Biochemist: The target is a MarR family transcriptional regulator from Acinetobacter: MKHPLDNKTVDCFNSKYAVKHGERMILVLKNIINKRGRTSMKEVQGWIGISSSASGTFVRQLIAAGYLETNSKRPVSLKATEKAKQLFGVAA

The starting minibinder is: SNEELEKIAKRLLKNKPPEIVFMIGMILKDIRMAFKSNPKEYAPYYLKFAQDALFIAKAYMKLKGTKNKKLKKLIKEIEELIEEIKAYM

Folding the sequences together gives this model.
């Protein structure tokens, strides 16, 4: 079976890209937990170095998974949920 | 190759065990959802992905020197998923 040149279609089946995605999630969550106060979308974009649109999709994934929560609609600010704090804030 | 997977596991050593459980758990969840939706479509890719995740988790645990219970449980879950996928192929 041939795969398209677009890596986004293949990412769910490729451990190399899935690990990179997971590393970005870990980085974002650790930074948000360690930061006092709330986090802006621009800060997230700066940490992972991708487009504004891709950063938005990424953050929505973390919200849907229960690791981030947002304020109302303007400006968007992010805070780690208790789920995220329990997982990342407690040393193993 | 196993050499590439070993390099990935070494890179992940900067992370604590609960962080790796989070990452591998998310990967496992994605495989399970894809497999549940289309058990036979792309089955070889689900299998390879699960086998890679298993290798990385085991390599991380060995290199880190950890006996984290959640990571051990996750490894068992991946092994079970691998057998489940093989049965569909």
């Amino acid at each position: 079976m041939k795969h398209p040149l677009d890596n986004k279609t293949v990412d769910c089946f490729n451990s190399k890209y899935a690990v990179k995605h997971g590393e970005r999630m870990i980085l974002v969550l650790k930074n948000i937990i360690n930061k006092r106060g709330r986090t802006s979308m621009k800060e997230v974009q700066g940490w992972i170095g991708i487009s504004s649109s891709a950063s938005g999709t990424f953050v929505r994934q973390l919200i849907a998974a229960g690791y981030l929560e947002t304020n109302s609609k303007r400006p968007v600010s992010l805070k780690a949920t208790e789920k995220a704090k329990q997982l990342f804030g407690v040393a193993a | 190759s196993n050499e590439e997977l070993e390099k990935i596991a070494k890179r992940l050593l900067k992370n604590k065990p609960p962080e790796i459980v989070f990452m591998i758990g998310m990967i496992l969840k994605d495989i399970r959802m894809a497999f549940k939706s289309n058990p036979k479509e792309y089955a070889p890719y689900y299998l390879k992905f699960a086998q890679d995740a298993l290798f990385i988790a085991k390599a991380y645990m060995k290199l880190k020197g950890t006996k984290n219970k959640k990571l051990k449980k996750l490894i068992k879950e991946i092994e079970e998923l691998i057998e489940e996928i093989k049965a569909y192929m």

Structural biologist: Every structure and effect on binding here is predicted, not measured.

Biochemist: Binder Met26 rests against target Met25 and Ala65. Does M26F make the binder less effective?

Structural biologist: Yes, it's predicted to be less effective. No reliable binding arrangement emerges; perhaps the rigid ring fits poorly in this version of the binder.

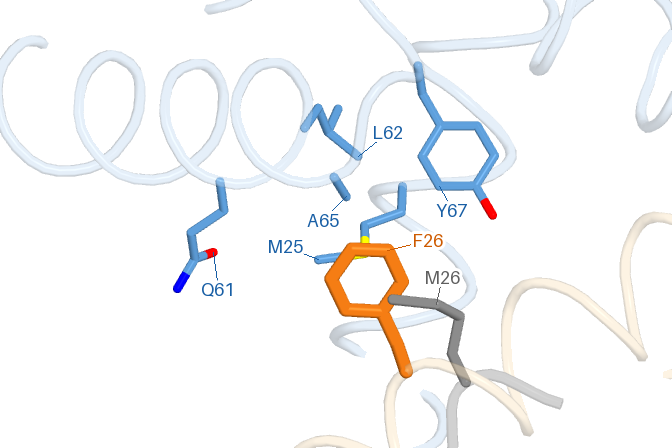
M26F near target Met25, Ala65 and Tyr67, with the old side chain gray, the new one orange and target residues blue. Throughout, dashed lines are the polar contacts of just the one model drawn; the text goes by what most predictions agree on, which may be fewer bonds.

Biochemist: Binder Asn15, in a loop, grazes target Ile26. Should we expect improvement from N15Y?

Structural biologist: Yes, improvement is expected, and this becomes the working design. Tyr15 hydrogen-bonds to target Glu23 and lies against both it and Ile26. Tyrosine probably suits this mixed surface by offering a hydroxyl and a broad ring.

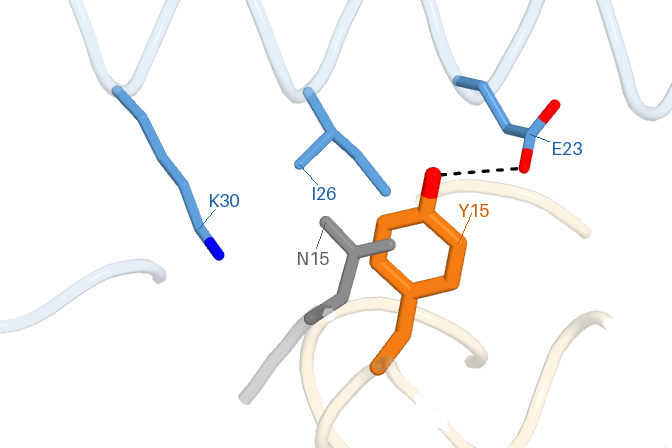
N15Y beside target Glu23, Ile26 and Lys30.

Biochemist: Binder Phe49, in helix 3, contacts target Asn14 and Ala18. If I order F49H, does it bind better or worse?

Structural biologist: Neither; predicted binding is about the same, so Phe49 stays. Histidine meets target Phe13 instead, possibly an even trade.

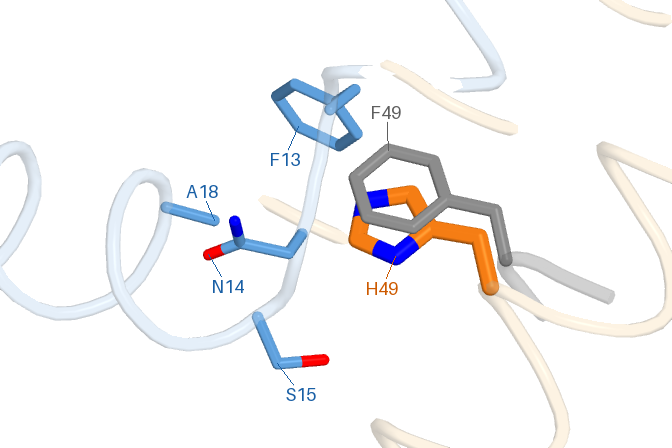
F49H with target Phe13, Asn14 and Ala18.

Biochemist: Binder Glu19, in helix 2, forms a salt bridge with target Lys30 and touches Phe88. Is E19D positive, negative or null for affinity?

Structural biologist: Strongly negative, by prediction. Aspartate keeps the bridge but contacts target Ile26 instead of Phe88, while binder Tyr15 loses Ile26. The shorter side chain may preserve charge pairing at the expense of packing.

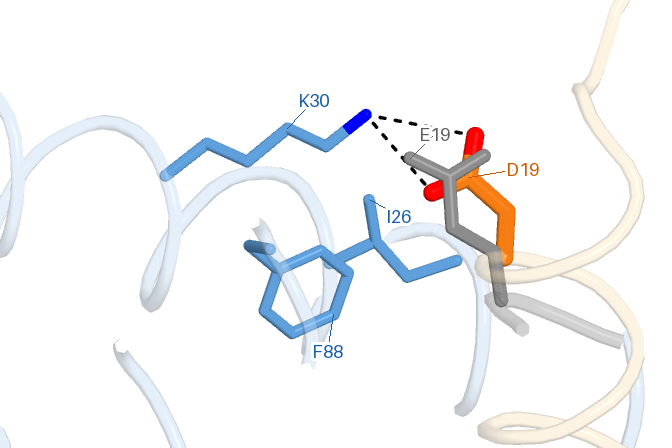
E19D among target Ile26, Lys30 and Phe88.

Biochemist: Would M26R, replacing the methionine against target Met25 and Ala65, tighten or loosen the grip?

Structural biologist: It's predicted to loosen it. Arginine retains only target Met25, and its charge probably suits this nonpolar patch poorly.

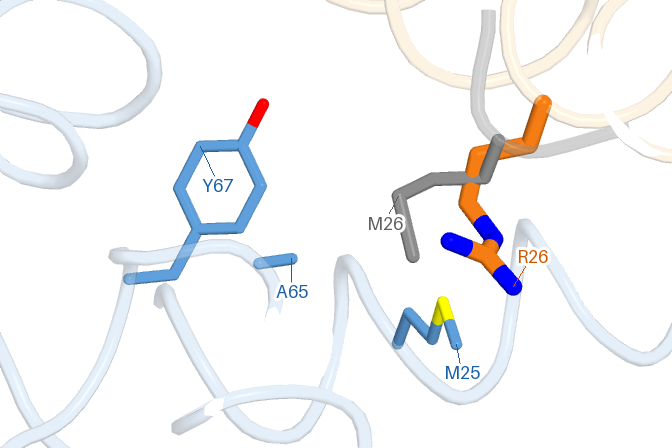
M26R near target Met25, Ala65 and Tyr67.

Biochemist: Binder Tyr15 engages target Glu23 and Ile26. Does Y15D improve binding, or is it a liability?

Structural biologist: It's a large predicted liability, leaving the binder's placement uncertain. The mutation removes the ring and may introduce repulsion with target Glu23.

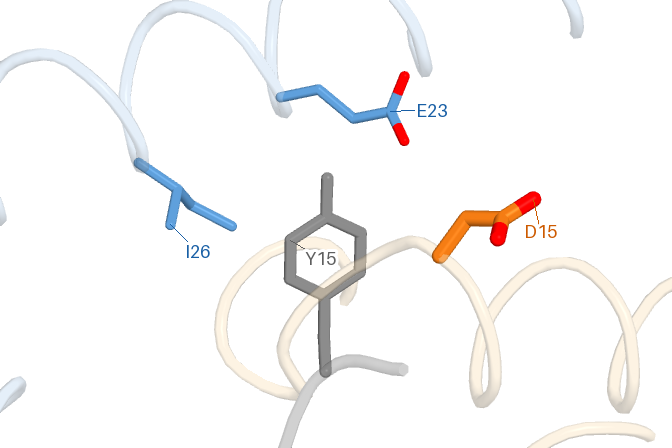
Y15D overlaid on the earlier design's pose, beside target Glu23 and Ile26.

Biochemist: Binder Tyr42, in helix 3, brushes target His3, Pro4 and Leu5. Does Y42T make binding less effective?

Structural biologist: No, it's modelled as about equally effective, and Tyr42 stays. Threonine makes no lasting contact, suggesting those glancing touches contribute little.

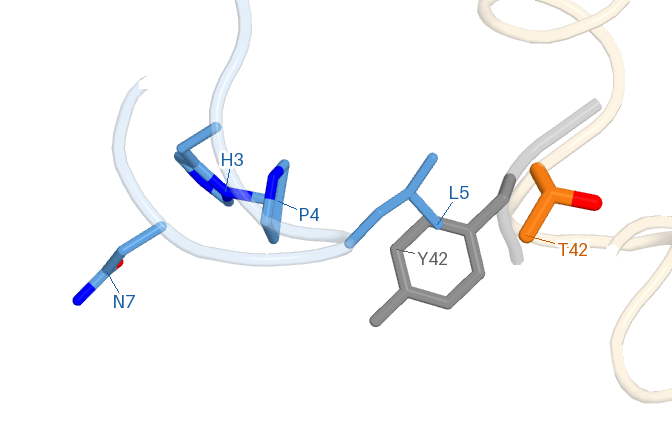
Y42T near target His3, Pro4 and Leu5.

Biochemist: Binder Leu12, in helix 1, skims target Val19, while binder Phe22, in helix 2, nestles among target Met25, Ile26, Leu29, Tyr67 and Leu87. Should L12F/F22M improve things?

Structural biologist: No, expect a steep decline. Phe12 presses against target Val19 and Met22 keeps the same partners, but binder Met23 loses target Val19 and Glu23. Methionine may fill the pocket less well than a ring, though either mutation could be responsible.

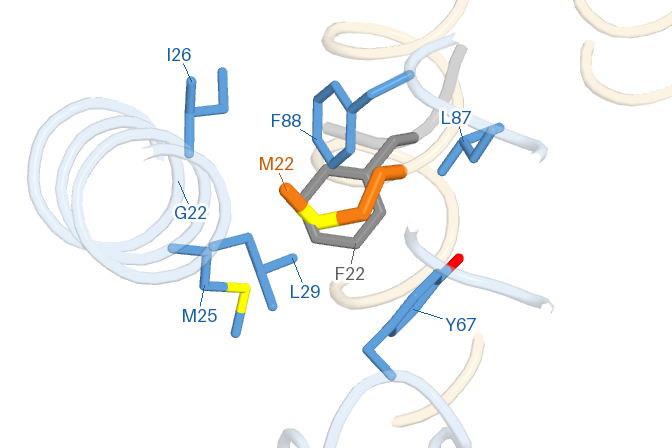
F22M among target Met25, Ile26, Leu29, Tyr67 and Leu87.

Biochemist: Binder Phe22 occupies that pocket, and Tyr45, in helix 3, touches target Pro4. Does candidate F22Y/Y45G bind better or worse than the working design?

Structural biologist: Far worse, the prediction says, with no trustworthy placement. Burying a hydroxyl could hurt, and glycine could destabilize the helix; this pair can't separate the two.

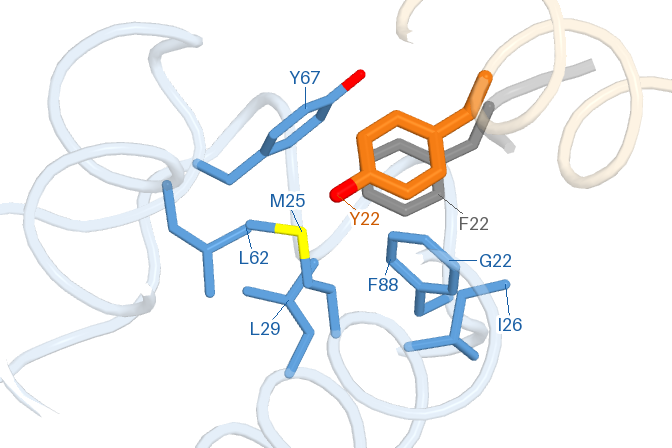
F22Y with target Met25, Leu29, Leu62 and Tyr67.

Biochemist: How do you rate F22L, in the same pocket: positive, negative or null?

Structural biologist: Sharply negative for predicted affinity. Leucine reaches the same residues, but the binder shifts and its Phe49 loses target Asn14. Hydrophobicity alone seems insufficient without phenylalanine's shape.

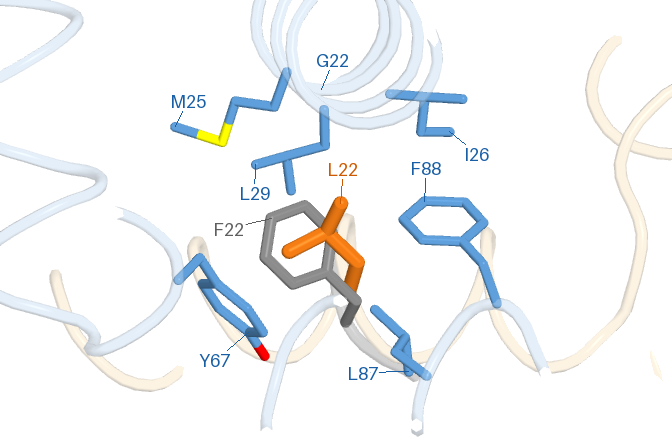
F22L among target Met25, Ile26, Leu29 and Tyr67.

Biochemist: Would F22Y alone tighten or loosen the hold on that pocket?

Structural biologist: The computed hold loosens greatly, and no convincing complex forms. So this mutation is harmful even without Y45G, probably because the hydroxyl lacks room or a partner.

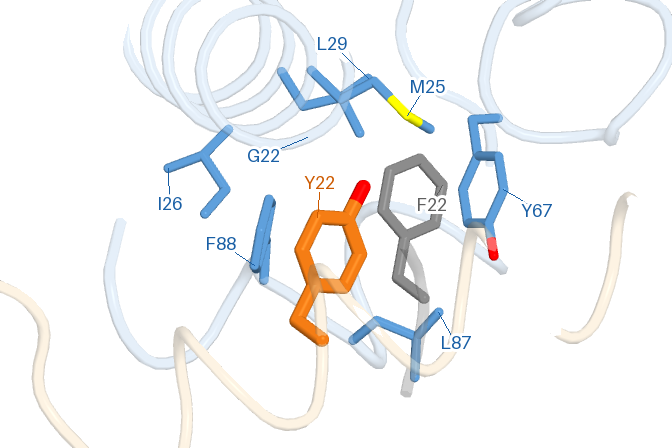
F22Y among target Ile26, Leu29, Tyr67 and Leu87.

Biochemist: Along helix 2 from the pocket-filling Phe22, binder Ile27 contacts target Ala18. Is F22L/I27L an improvement or a liability?

Structural biologist: A predicted liability. Leu22 keeps the pocket contacts, while Leu27 has no consistent partner. Losing the ring probably costs again, but the contacts don't explain why the drop is milder than with F22L alone.

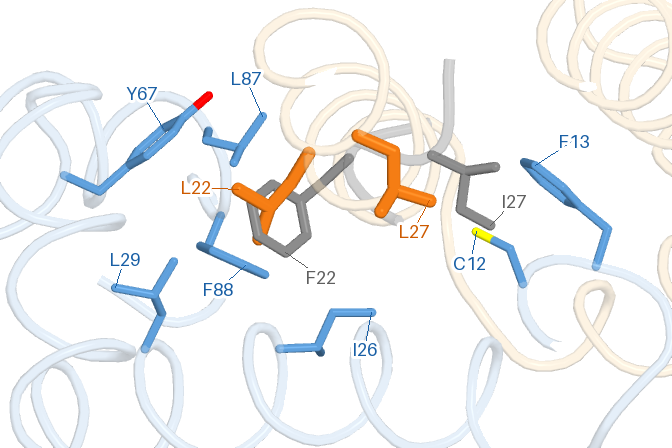
F22L/I27L with target Cys12, Phe13, Ile26 and Tyr67.

Biochemist: Does F22I, replacing the ring against target Leu29 and its neighbors, render the binder less effective?

Structural biologist: Yes, far less effective in the prediction, with no dependable docking. Isoleucine branches near the backbone and presumably can't mimic a flat ring.

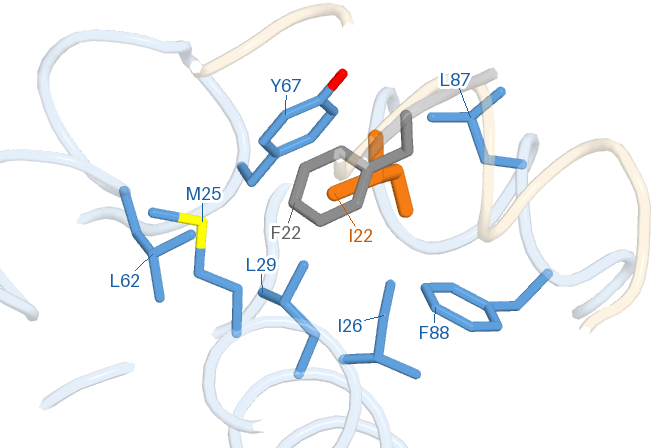
F22I among target Met25, Ile26, Leu29 and Tyr67.

Biochemist: Binder Pro18, in helix 2, only just reaches target Leu87. Should we expect P18N to help?

Structural biologist: Yes, expect improvement; this candidate becomes the working design. Asparagine also just grazes target Leu87, while binder Met26 gains target Tyr67 and binder Met23 loses target Val19. Those changes offer no clear explanation.

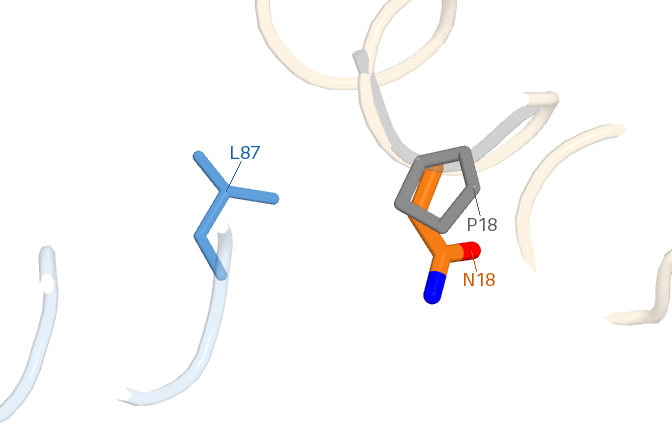
P18N beside target Leu87.

Biochemist: Binder Met26 now contacts target Met25, Gln61, Ala65 and Tyr67, and binder Tyr46, in helix 3, meets target Phe13. If I order M26F/Y46E, is binding better or worse?

Structural biologist: Predicted binding is better, so both join the working design. Phe26 contacts target Met25, Gln61 and Ala65, while Glu46 finds no stable partner. Binder Ser1 and Glu4 pick up target Asp11, though binder Asp52 loses its hydrogen bond to target Ser15. Since M26F alone hurts the starting design, context seems to matter, and neither mutation gets individual credit.

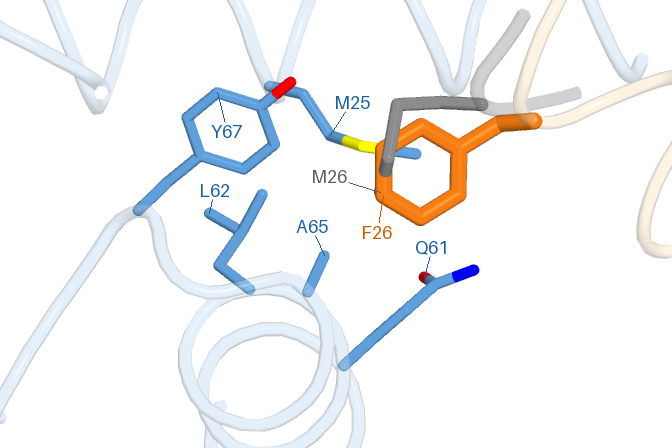
M26F with target Met25, Gln61 and Ala65.

Biochemist: Binder Asn18 now rests on target Leu87, and binder Phe26 on target Met25, Gln61 and Ala65. Is N18D/F26R positive, negative or null?

Structural biologist: Negative, by prediction. Asp18 only brushes target Leu87, and Arg26 hardly reaches target Met25. Despite a new salt bridge from binder Lys14 to target Glu23, trading packing for charges seems costly, although either mutation could be responsible.

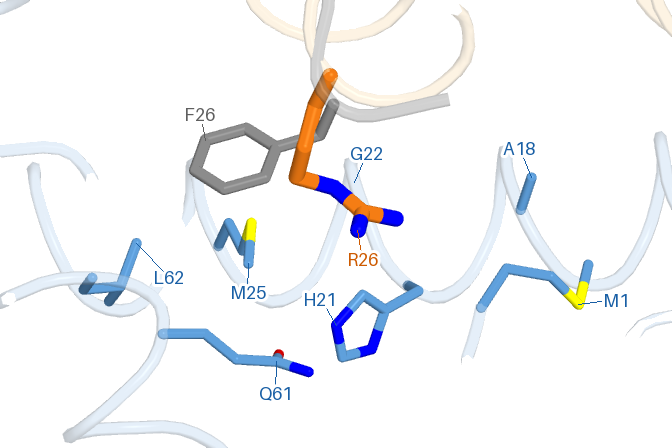
F26R near target Met25, Gln61 and Leu62.

Biochemist: Which candidate ranks highest overall?

Structural biologist: N15Y/P18N/M26F/Y46E, predicted to bind far better than the start, with a confidently modelled interface: SNEELEKIAKRLLKYKPNEIVFMIGFILKDIRMAFKSNPKEYAPYELKFAQDALFIAKAYMKLKGTKNKKLKKLIKEIEELIEEIKAYM

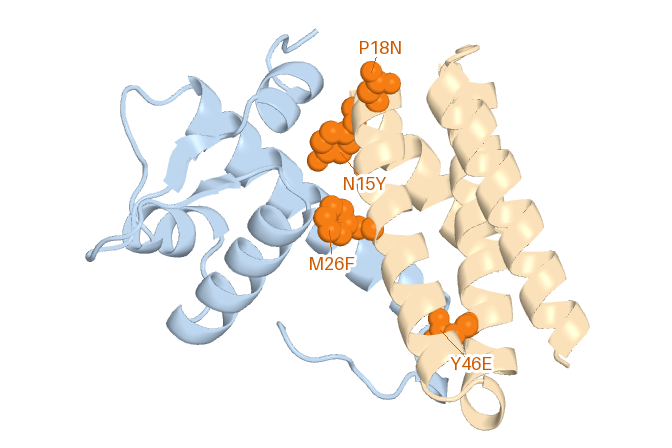
The final complex, with the target pale blue, the binder pale orange and side chains differing from the start as orange spheres.

Biochemist: What does this target want from a binder?

Structural biologist: The predictions favor phenylalanine at binder position 22, in the hydrophobic pocket of target Met25, Ile26, Leu29, Tyr67, Leu87 and Phe88. They also favor tyrosine at 15 against target Glu23 and Ile26, and glutamate at 19, long enough to reach both target Lys30 and Phe88. Asparagine outranks proline at 18. Position 26 suits a nonpolar side chain, with phenylalanine favored only alongside binder Asn18 and Glu46. Binder positions 42 and 49 tolerate the substitutions tried.

They argue against aliphatic side chains or tyrosine at 22, aspartate at 15 or 19, and arginine at 26, even where the replacement keeps some of the same contacts.